# Fitting two helices to the strands of LpqH

How does a small helical protein hold on to a surface where greasy side chains alternate with polar ones? Covering hydrophobic groups is favorable, but any polar group buried along the way loses its water and needs a new partner. That is the problem posed by this face of LpqH, a lipoprotein from Mycobacteriaceae, where strands and their flanking loops offer both kinds of chemistry.

The target sequence: MPPGTAQVTINDHALPETHAVKCVPMGSLTAVTTGDSAVGTNAFVSNESALTAKSVNISNLGGFTGSFADGLQGAAGVTLQGYTYTIRGRAEGFDTDNASLRAVGTFTIKVAC

The starting minibinder, 66 residues long: NDSDSAAKAAEELLKIQKRFLKKFRENSSSSSSDGDDGDSDDDYATLIKKINRAFRRFVDKVAEAS

Here is the predicted structure of the unmutated complex.
């Protein structure tokens, strides 16, 4: 994947590729964002030991809005190949169009930093 | 240094997120006896949206400073 490119899949629905990507190092954490605050993702990846996702937040993608916090809902998997992160797991949230419908959103976030 | 301060601030946001998500899970298990007719979803959905927006604003601010 070219640097600055992201591919997000929510509940097995692949969303359009985006170039709205930021990768921001913060000590042992790297923050990775896709899209914008209304429609997008942000994730915090730790490299303190094995790569882990401390947080994954999803806003209105694939009809899903939700969050994952490491240690509360188990773990999310992170791999890094070259400059490309692959972050996958499950977040808890709701159907964006029907906020009373609580949902789980499986996610695969591939971001080329 | 700036990346150390940003890391500390990020850890605080992670704590806040975990606290809110834990509250959501506890609310789902403990509040079912009250006969809530769906108005609580405004509160839950608003919290999730606020968390997501706060994380995004924070990351954007750190990126601007670098």
């Amino acid at each position: 994947m070219p640097p600055g490119t992201a591919q997000v899949t929510i509940n097995d629905h692949a969303l359009p590729e985006t170039h709205a990507v930021k990768c921001v190092p913060m000590g042992s954490l790297t923050a990775v964002t896709t899209g914008d605050s209304a429609v997008g993702t942000n994730a915090f990846v730790s490299n303190e030991s094995a790569l882990t996702a401390k947080s994954v937040n999803i806003s209105n993608l694939g009809g899903f809005t939700g969050s994952f916090a490491d240690g509360l809902q188990g773990a999310a998997g992170v791999t890094l190949q070259g400059y490309t992160y692959t972050i996958r797991g499950r977040a808890e949230g709701f159907d964006t169009d029907n906020a009373s419908l609580r949902a789980v959103g499986t996610f695969t976030i591939k971001v080329a930093c | 240094n700036d990346s150390d301060s940003a890391a500390k601030a990020a850890e605080e946001l992670l704590k806040i997120q975990k606290r809110f998500l834990k509250k959501f899970r506890e609310n789902s298990s403990s509040s079912s006896s009250d006969g809530d007719d769906g108005d609580s979803d405004d509160d839950y959905a608003t919290l999730i949206k606020k968390i997501n927006r706060a994380f995004r604003r924070f990351v954007d601010k750190v990126a601007e400073a670098s």

All structures and outcomes here are model predictions, not experimental results. Each trial mutates the binder and is compared with the incumbent, the best design so far.

## The central strands and their edges

Trial 1 is A10S/A45L. Binder A10, on helix 1, rests on target F44, and A45, on helix 2, on target F94. Computed binding goes down. S10 still meets F44 and L45 adds target T65, but binder I48 and K49 lose F94. The leucine may crowd its neighbors, though the serine could share the blame.

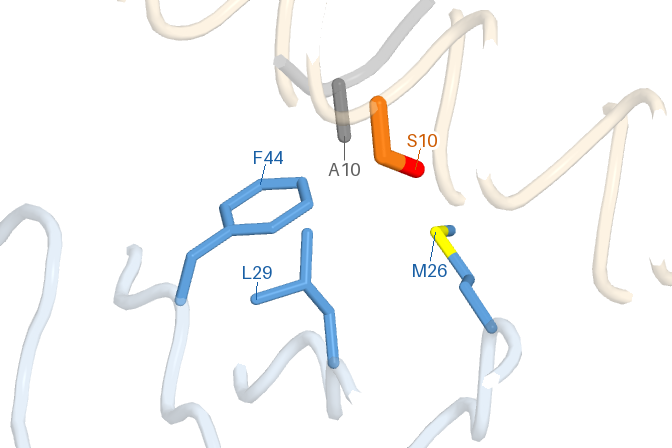
A10S near target M26, L29 and F44, with the old side chain gray, the new one orange and target residues blue. These views use one predicted model apiece and draw its polar contacts as dashes; a bond that most other predictions lack is treated as absent in the text.

Trial 2, F55→L, changes a helix 2 residue lying against target N42, F44 and S55. It is predicted to be beneficial and becomes the incumbent. L55 keeps F44 and makes a backbone hydrogen bond with N42, while binder L14 shifts from target K54 onto F44. The smaller side chain plausibly lets both helices settle around that ring.

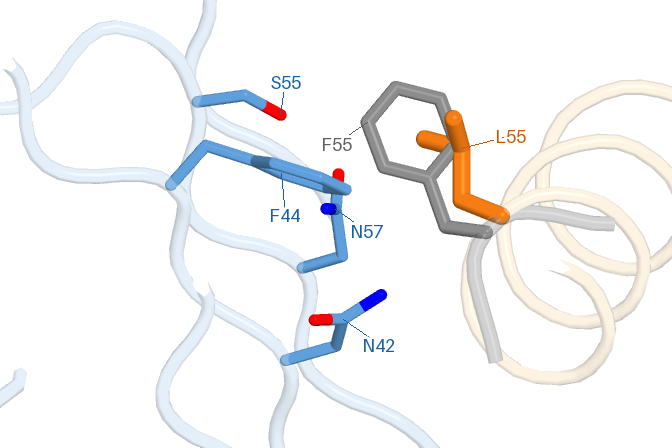
F55→L with target N42, F44, S55 and N57.

In trial 3, F24→L/R53→K, binder F24 only grazes target R102, and R53 has no lasting partner on the target. Computed binding falls sharply, and the model cannot place the binder reliably. The contacts do not explain this; perhaps one of these residues supports the binder's own fold.

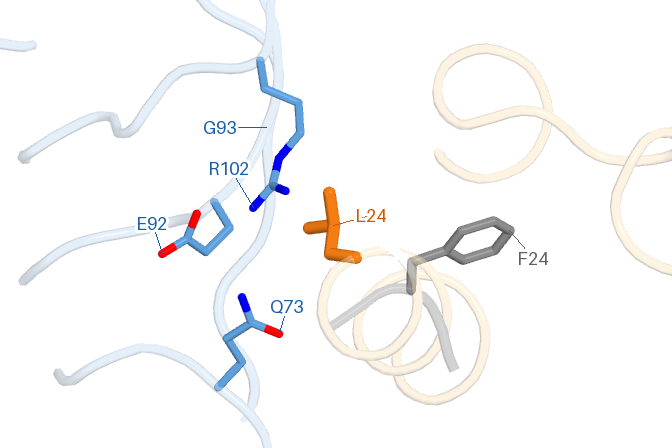
F24→L with target Q73, E92, G93 and R102.

Trial 4 makes I48→S, where helix 2 covers target G66 and F94. The mutation is predicted to be neutral, and the incumbent stays. Serine hardly reaches F94, but binder Y44 now leans on that ring, which may compensate.

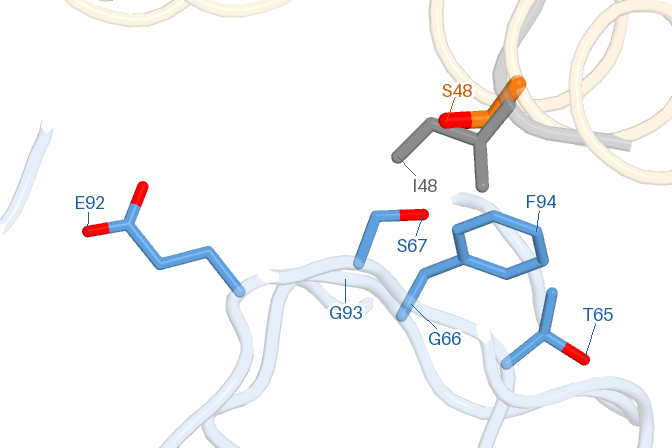
I48→S with target T65, G66, S67 and F94.

Trial 5, L14→T, alters the helix 1 leucine that sits on target F44. The variant is predicted to bind much more weakly, with no dependable placement on the target. Threonine is shorter, more polar and less comfortable in a helix, and any of these could matter.

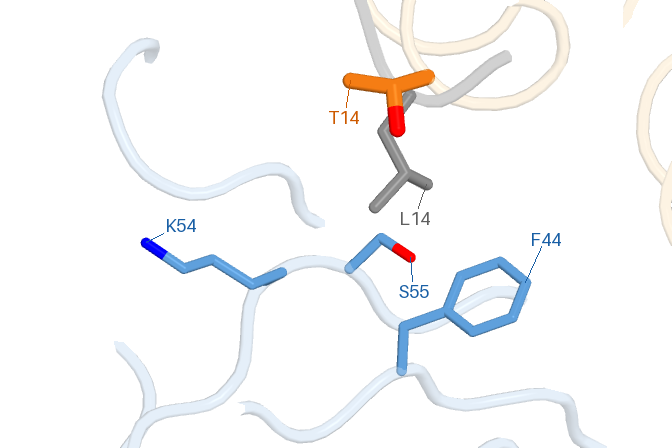
L14→T with target F44, K54 and S55.

Trial 6 puts L14→A at the same contact with target F44. Computed binding again drops steeply. A14 makes no sustained contact, and binder Q17 loses its hydrogen bond to target S55. Since alanine is nonpolar and favors helices, the likeliest common explanation is that position 14 needs leucine's reach.

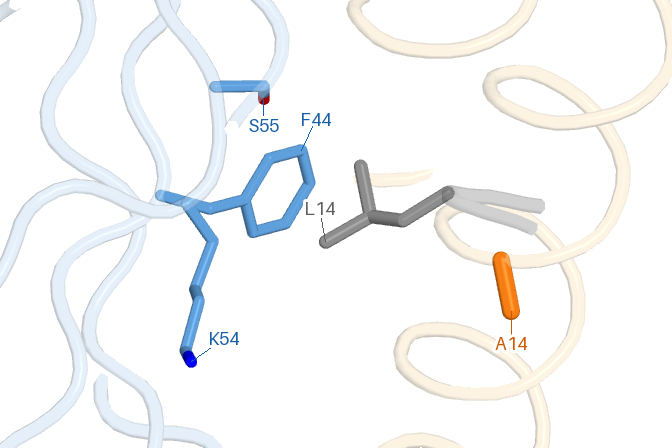
L14→A with target F44, K54 and S55.

## The flanking loops and helix 2

Trial 7 is R25→I/I48→T. Binder R25 lies along target L72 and Q73 and forms a salt bridge with E92, while I48 covers target G66 and F94. Computed binding goes up, and both mutations are carried forward. I25 gives up the salt bridge but keeps L72, and T48 holds the same partners as before. An exposed ion pair may be worth less than a compact hydrophobic contact, but neither mutation is tested alone.

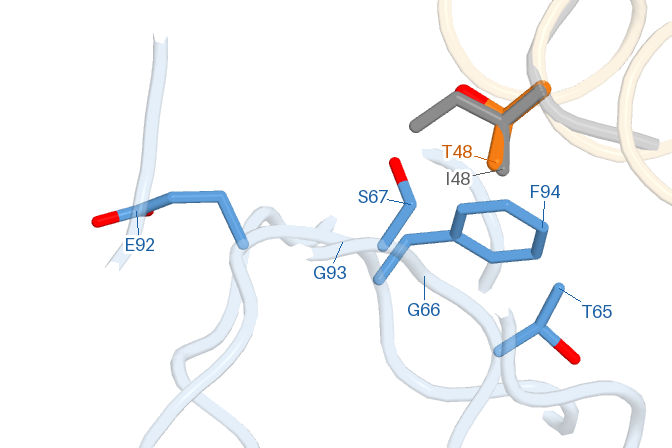
I48→T with target T65, G66, S67 and F94.

Trial 8 combines A7→D/K49→Y. Binder A7 brushes target M26, G27 and L29, and K49 lies on target F94. The pair is predicted to be deleterious. D7 brings a charge against M26, and Y49 leaves F94 for target N60; either could be the cost.

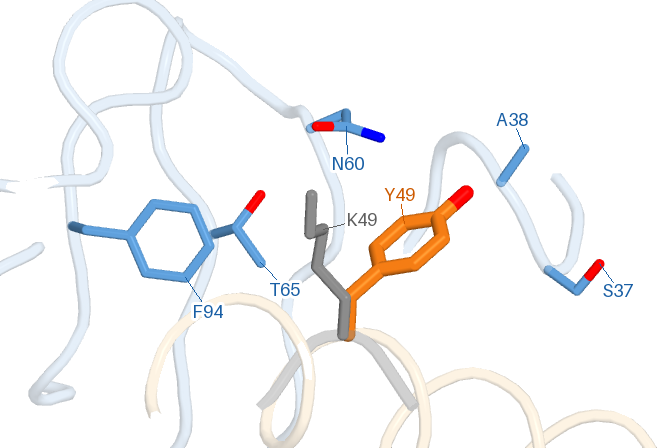
K49→Y with target N60, T65 and F94.

In trial 9, A10→D/R56→K, binder A10 lightly touches target M26, L29 and F44. R56 lies across target T33, D36, S37 and N42, hydrogen bonding to the backbone of T34, G35 and D36. Computed binding goes far down. K56 loses those bonds and sits near the like charge of target K22, while D10 presses on M26 and L29. Both look costly: lysine lacks arginine's broad array of donors, and aspartate is poorly solvated among greasy groups.

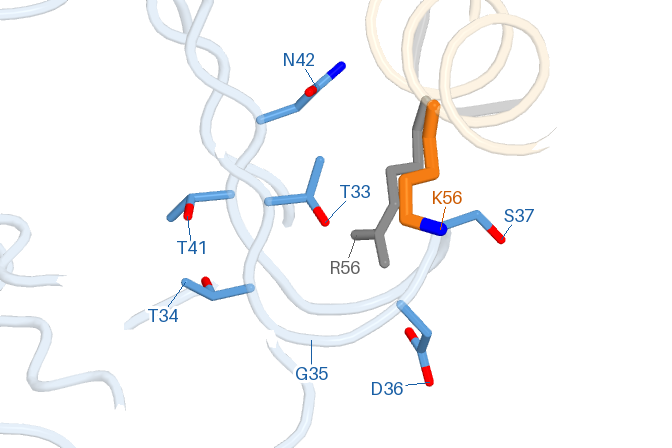
R56→K with target T33, T34, G35, D36 and S37.

Trial 10, V59→I, enlarges a helix 2 residue seated on target V24, A31, T33 and F44. Computed binding is essentially unchanged, so valine stays. Isoleucine adds target N42, but binder L55 and R56 lose their contacts with it, suggesting an even trade.

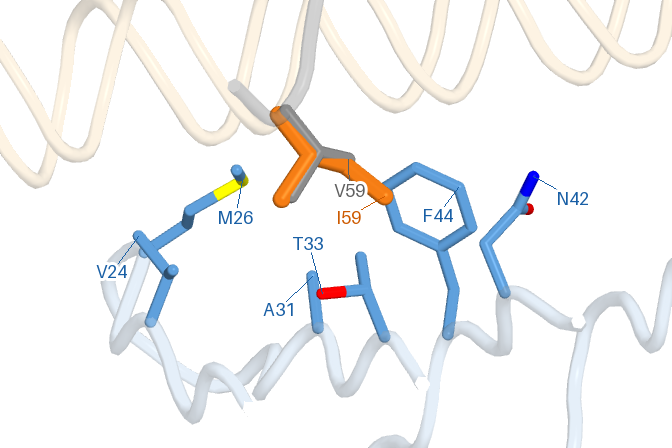
V59→I with target V24, A31, T33, N42 and F44.

Trial 11 is N52→E/R56→Y. Binder N52 hydrogen bonds to target S59 and the backbone of I58 and G66, and R56 grips the backbone from target T34 to D36. The design is predicted to bind far more weakly, and its position becomes uncertain. Lost hydrogen bond donors are a plausible cause, since glutamate's side chain offers none and tyrosine is a poor stand-in for arginine.

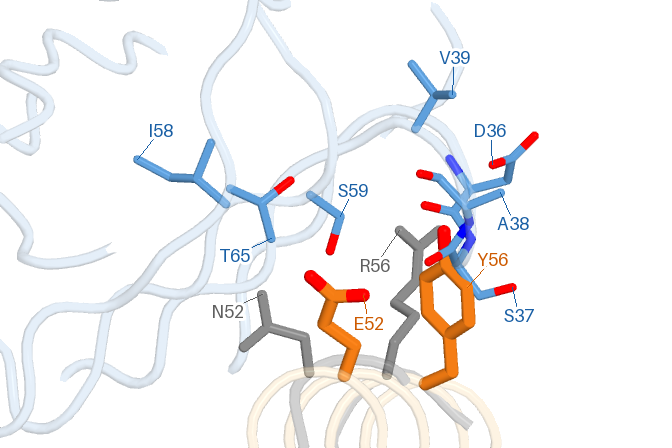
N52→E/R56→Y, laid onto the earlier design's pose, with target D36, S37, I58 and S59.

## Around target L72, I58 and F94

Trial 12, L21→Y/I25→L, changes helix 1 residues that both rest on target L72. It is predicted to be deleterious. Y21 keeps that contact, but L25 no longer holds the target. The bulkier ring or the altered branching may spoil the fit around L72.

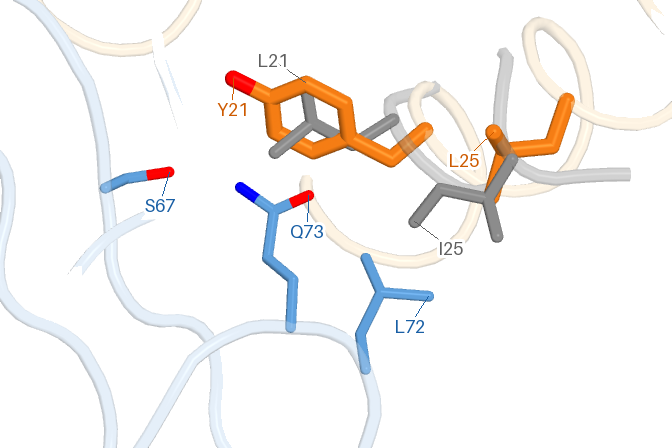
L21→Y/I25→L with target S67, L72 and Q73.

Trial 13 is K18→I/A45→I. Binder K18 lies over target A69 and L72 and hydrogen bonds to the D70 backbone, while A45 touches target F94. Computed binding declines. I45 adds target A99, but I18 only skims its neighbors. Lysine may suit this spot because its chain packs while its tip donates a hydrogen bond, although the effect of I45 cannot be separated.

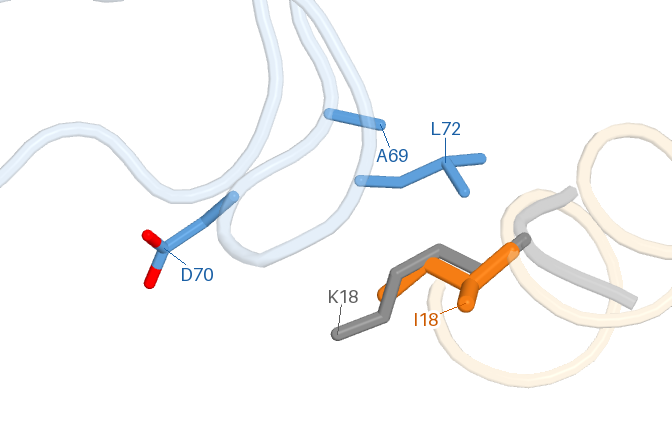
K18→I with target A69, D70 and L72.

Trial 14, N52→D/V62→A, changes the binder asparagine bonded to target I58, S59 and G66, along with a valine on target V24 and M26. Predicted binding is much weaker. D52 abandons those partners for target N42, and A62 loses V24. Aspartate cannot donate to backbone carbonyls and alanine covers less surface, so both may contribute.

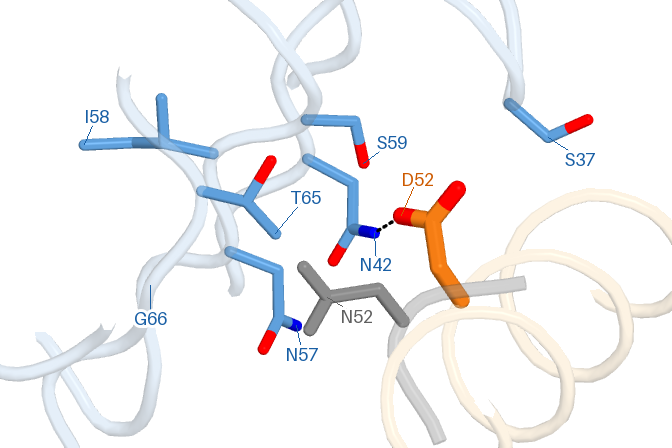
N52→D with target N42, I58, S59 and G66.

Trial 15 pairs A45→W/N52→Q, at the binder's contact with target F94 and its hydrogen bonds to target I58, S59 and G66. Computed binding goes down. Q52 keeps those bonds and adds one to target S67. W45 reaches target A99, but binder K49 loses F94 and Y44 loses E92 and G93. Crowding by tryptophan is a reasonable suspicion, though unproven.

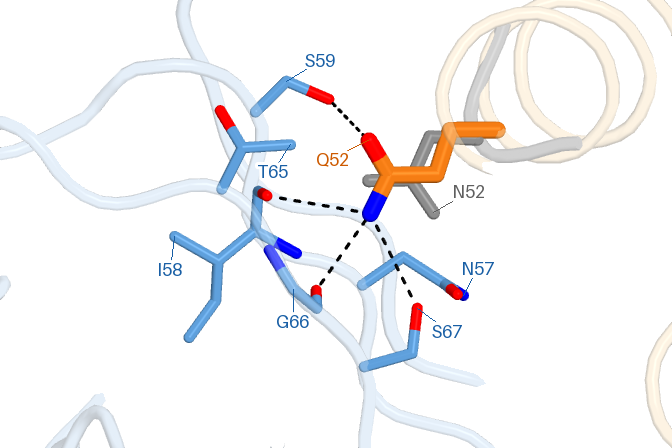
N52→Q with target N57, I58, S59, G66 and S67.

## The rim of the interface

Trial 16 is K22→R/S66→Q. The binder's K22 touches target L72, and its C-terminal S66 has no regular partner. This design is predicted to bind more tightly and becomes the incumbent. R22 stays on L72, while Q66 hydrogen bonds to the backbone of target P25. Glutamine's longer reach may explain the gain, but arginine could also contribute.

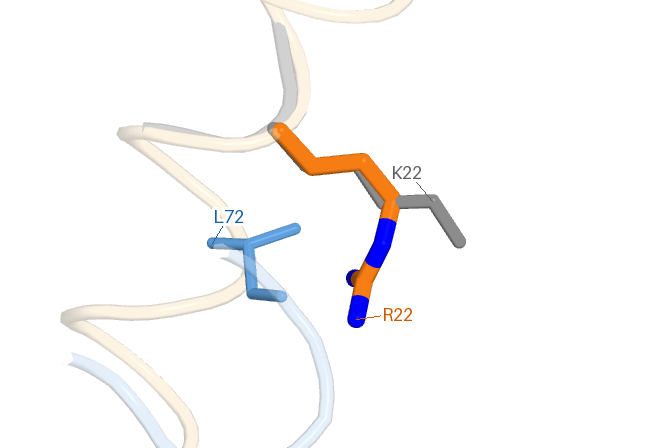
Binder K22→R with target L72.

Trial 17, R56→G, removes the binder side chain that bonds to the backbone from target T34 to D36. The mutation is predicted to be deleterious. G56 scarcely meets target S37 and N42, and the bonds are gone. Arginine's contacts apparently outweigh its proximity to positively charged target K22, though glycine may also loosen the helix.

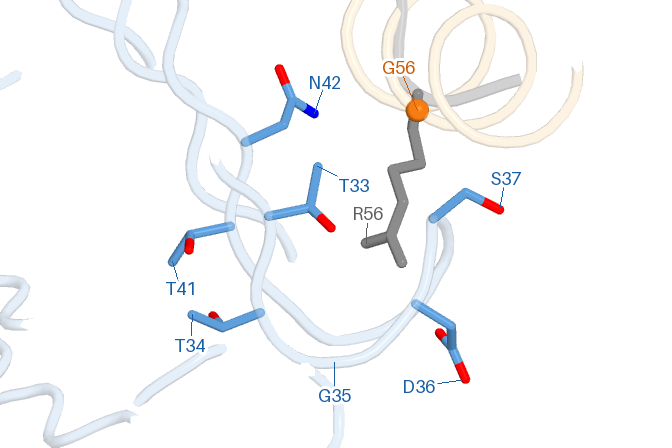
R56→G with target T33, T34, G35, D36, S37 and N42.

In trial 18, S3→R/N27→R, binder S3 just reaches target G27, and N27 sits in a loop without a steady target partner. The predicted effect is neutral, so neither is kept. R3 touches target P25 and R27 finds no partner, suggesting that these peripheral positions add little.

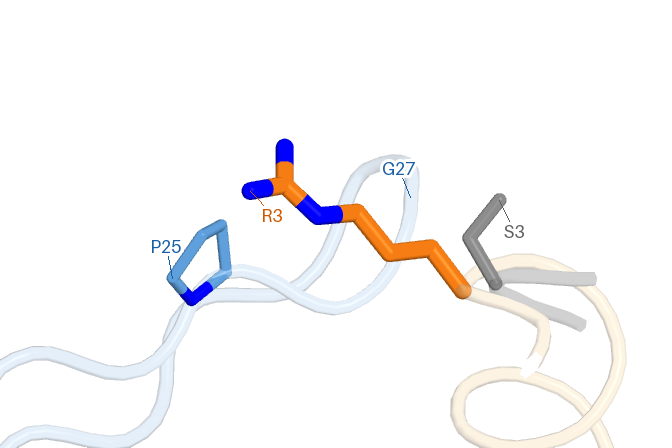
S3→R with target P25 and G27.

## What the target asks of a binder

The best design comes from trial 16 and carries K22→R/R25→I/I48→T/F55→L/S66→Q. It has a confidently modelled interface and is predicted to bind far more tightly than the start.

Its sequence: NDSDSAAKAAEELLKIQKRFLRKFIENSSSSSSDGDDGDSDDDYATLTKKINRALRRFVDKVAEAQ

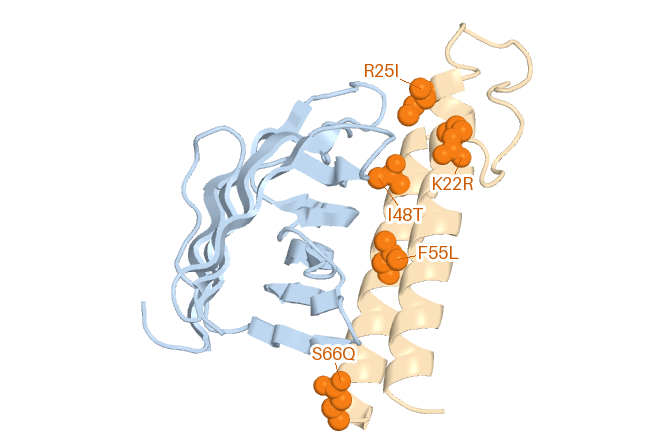
The final complex, target pale blue and binder pale orange, with side chains that differ from the start as orange spheres.

The predictions favor a hydrophobic center of medium-sized side chains. On target F44, binder position 14 needs leucine's reach, and position 55 prefers leucine to phenylalanine. Valine or isoleucine at 59, together with V62, covers target V24 and M26. On the flanks, binder L21 and I25 sit on target L72, and a small A45 lies beside K49 on target F94, with position 48 tolerating small polar residues.

Around these patches, the predictions favor hydrogen bond donors that reach the target's backbone: binder R56 for T34 to D36, N52 for I58, K18 for D70 and Q66 for P25. The clearest things to avoid are shrinking L14 and stripping away R56. On the evidence of paired mutations only, the predictions also disfavor acidic residues at binder positions 7, 10 and 52, bulk at 45, and changing F24 and R53 together.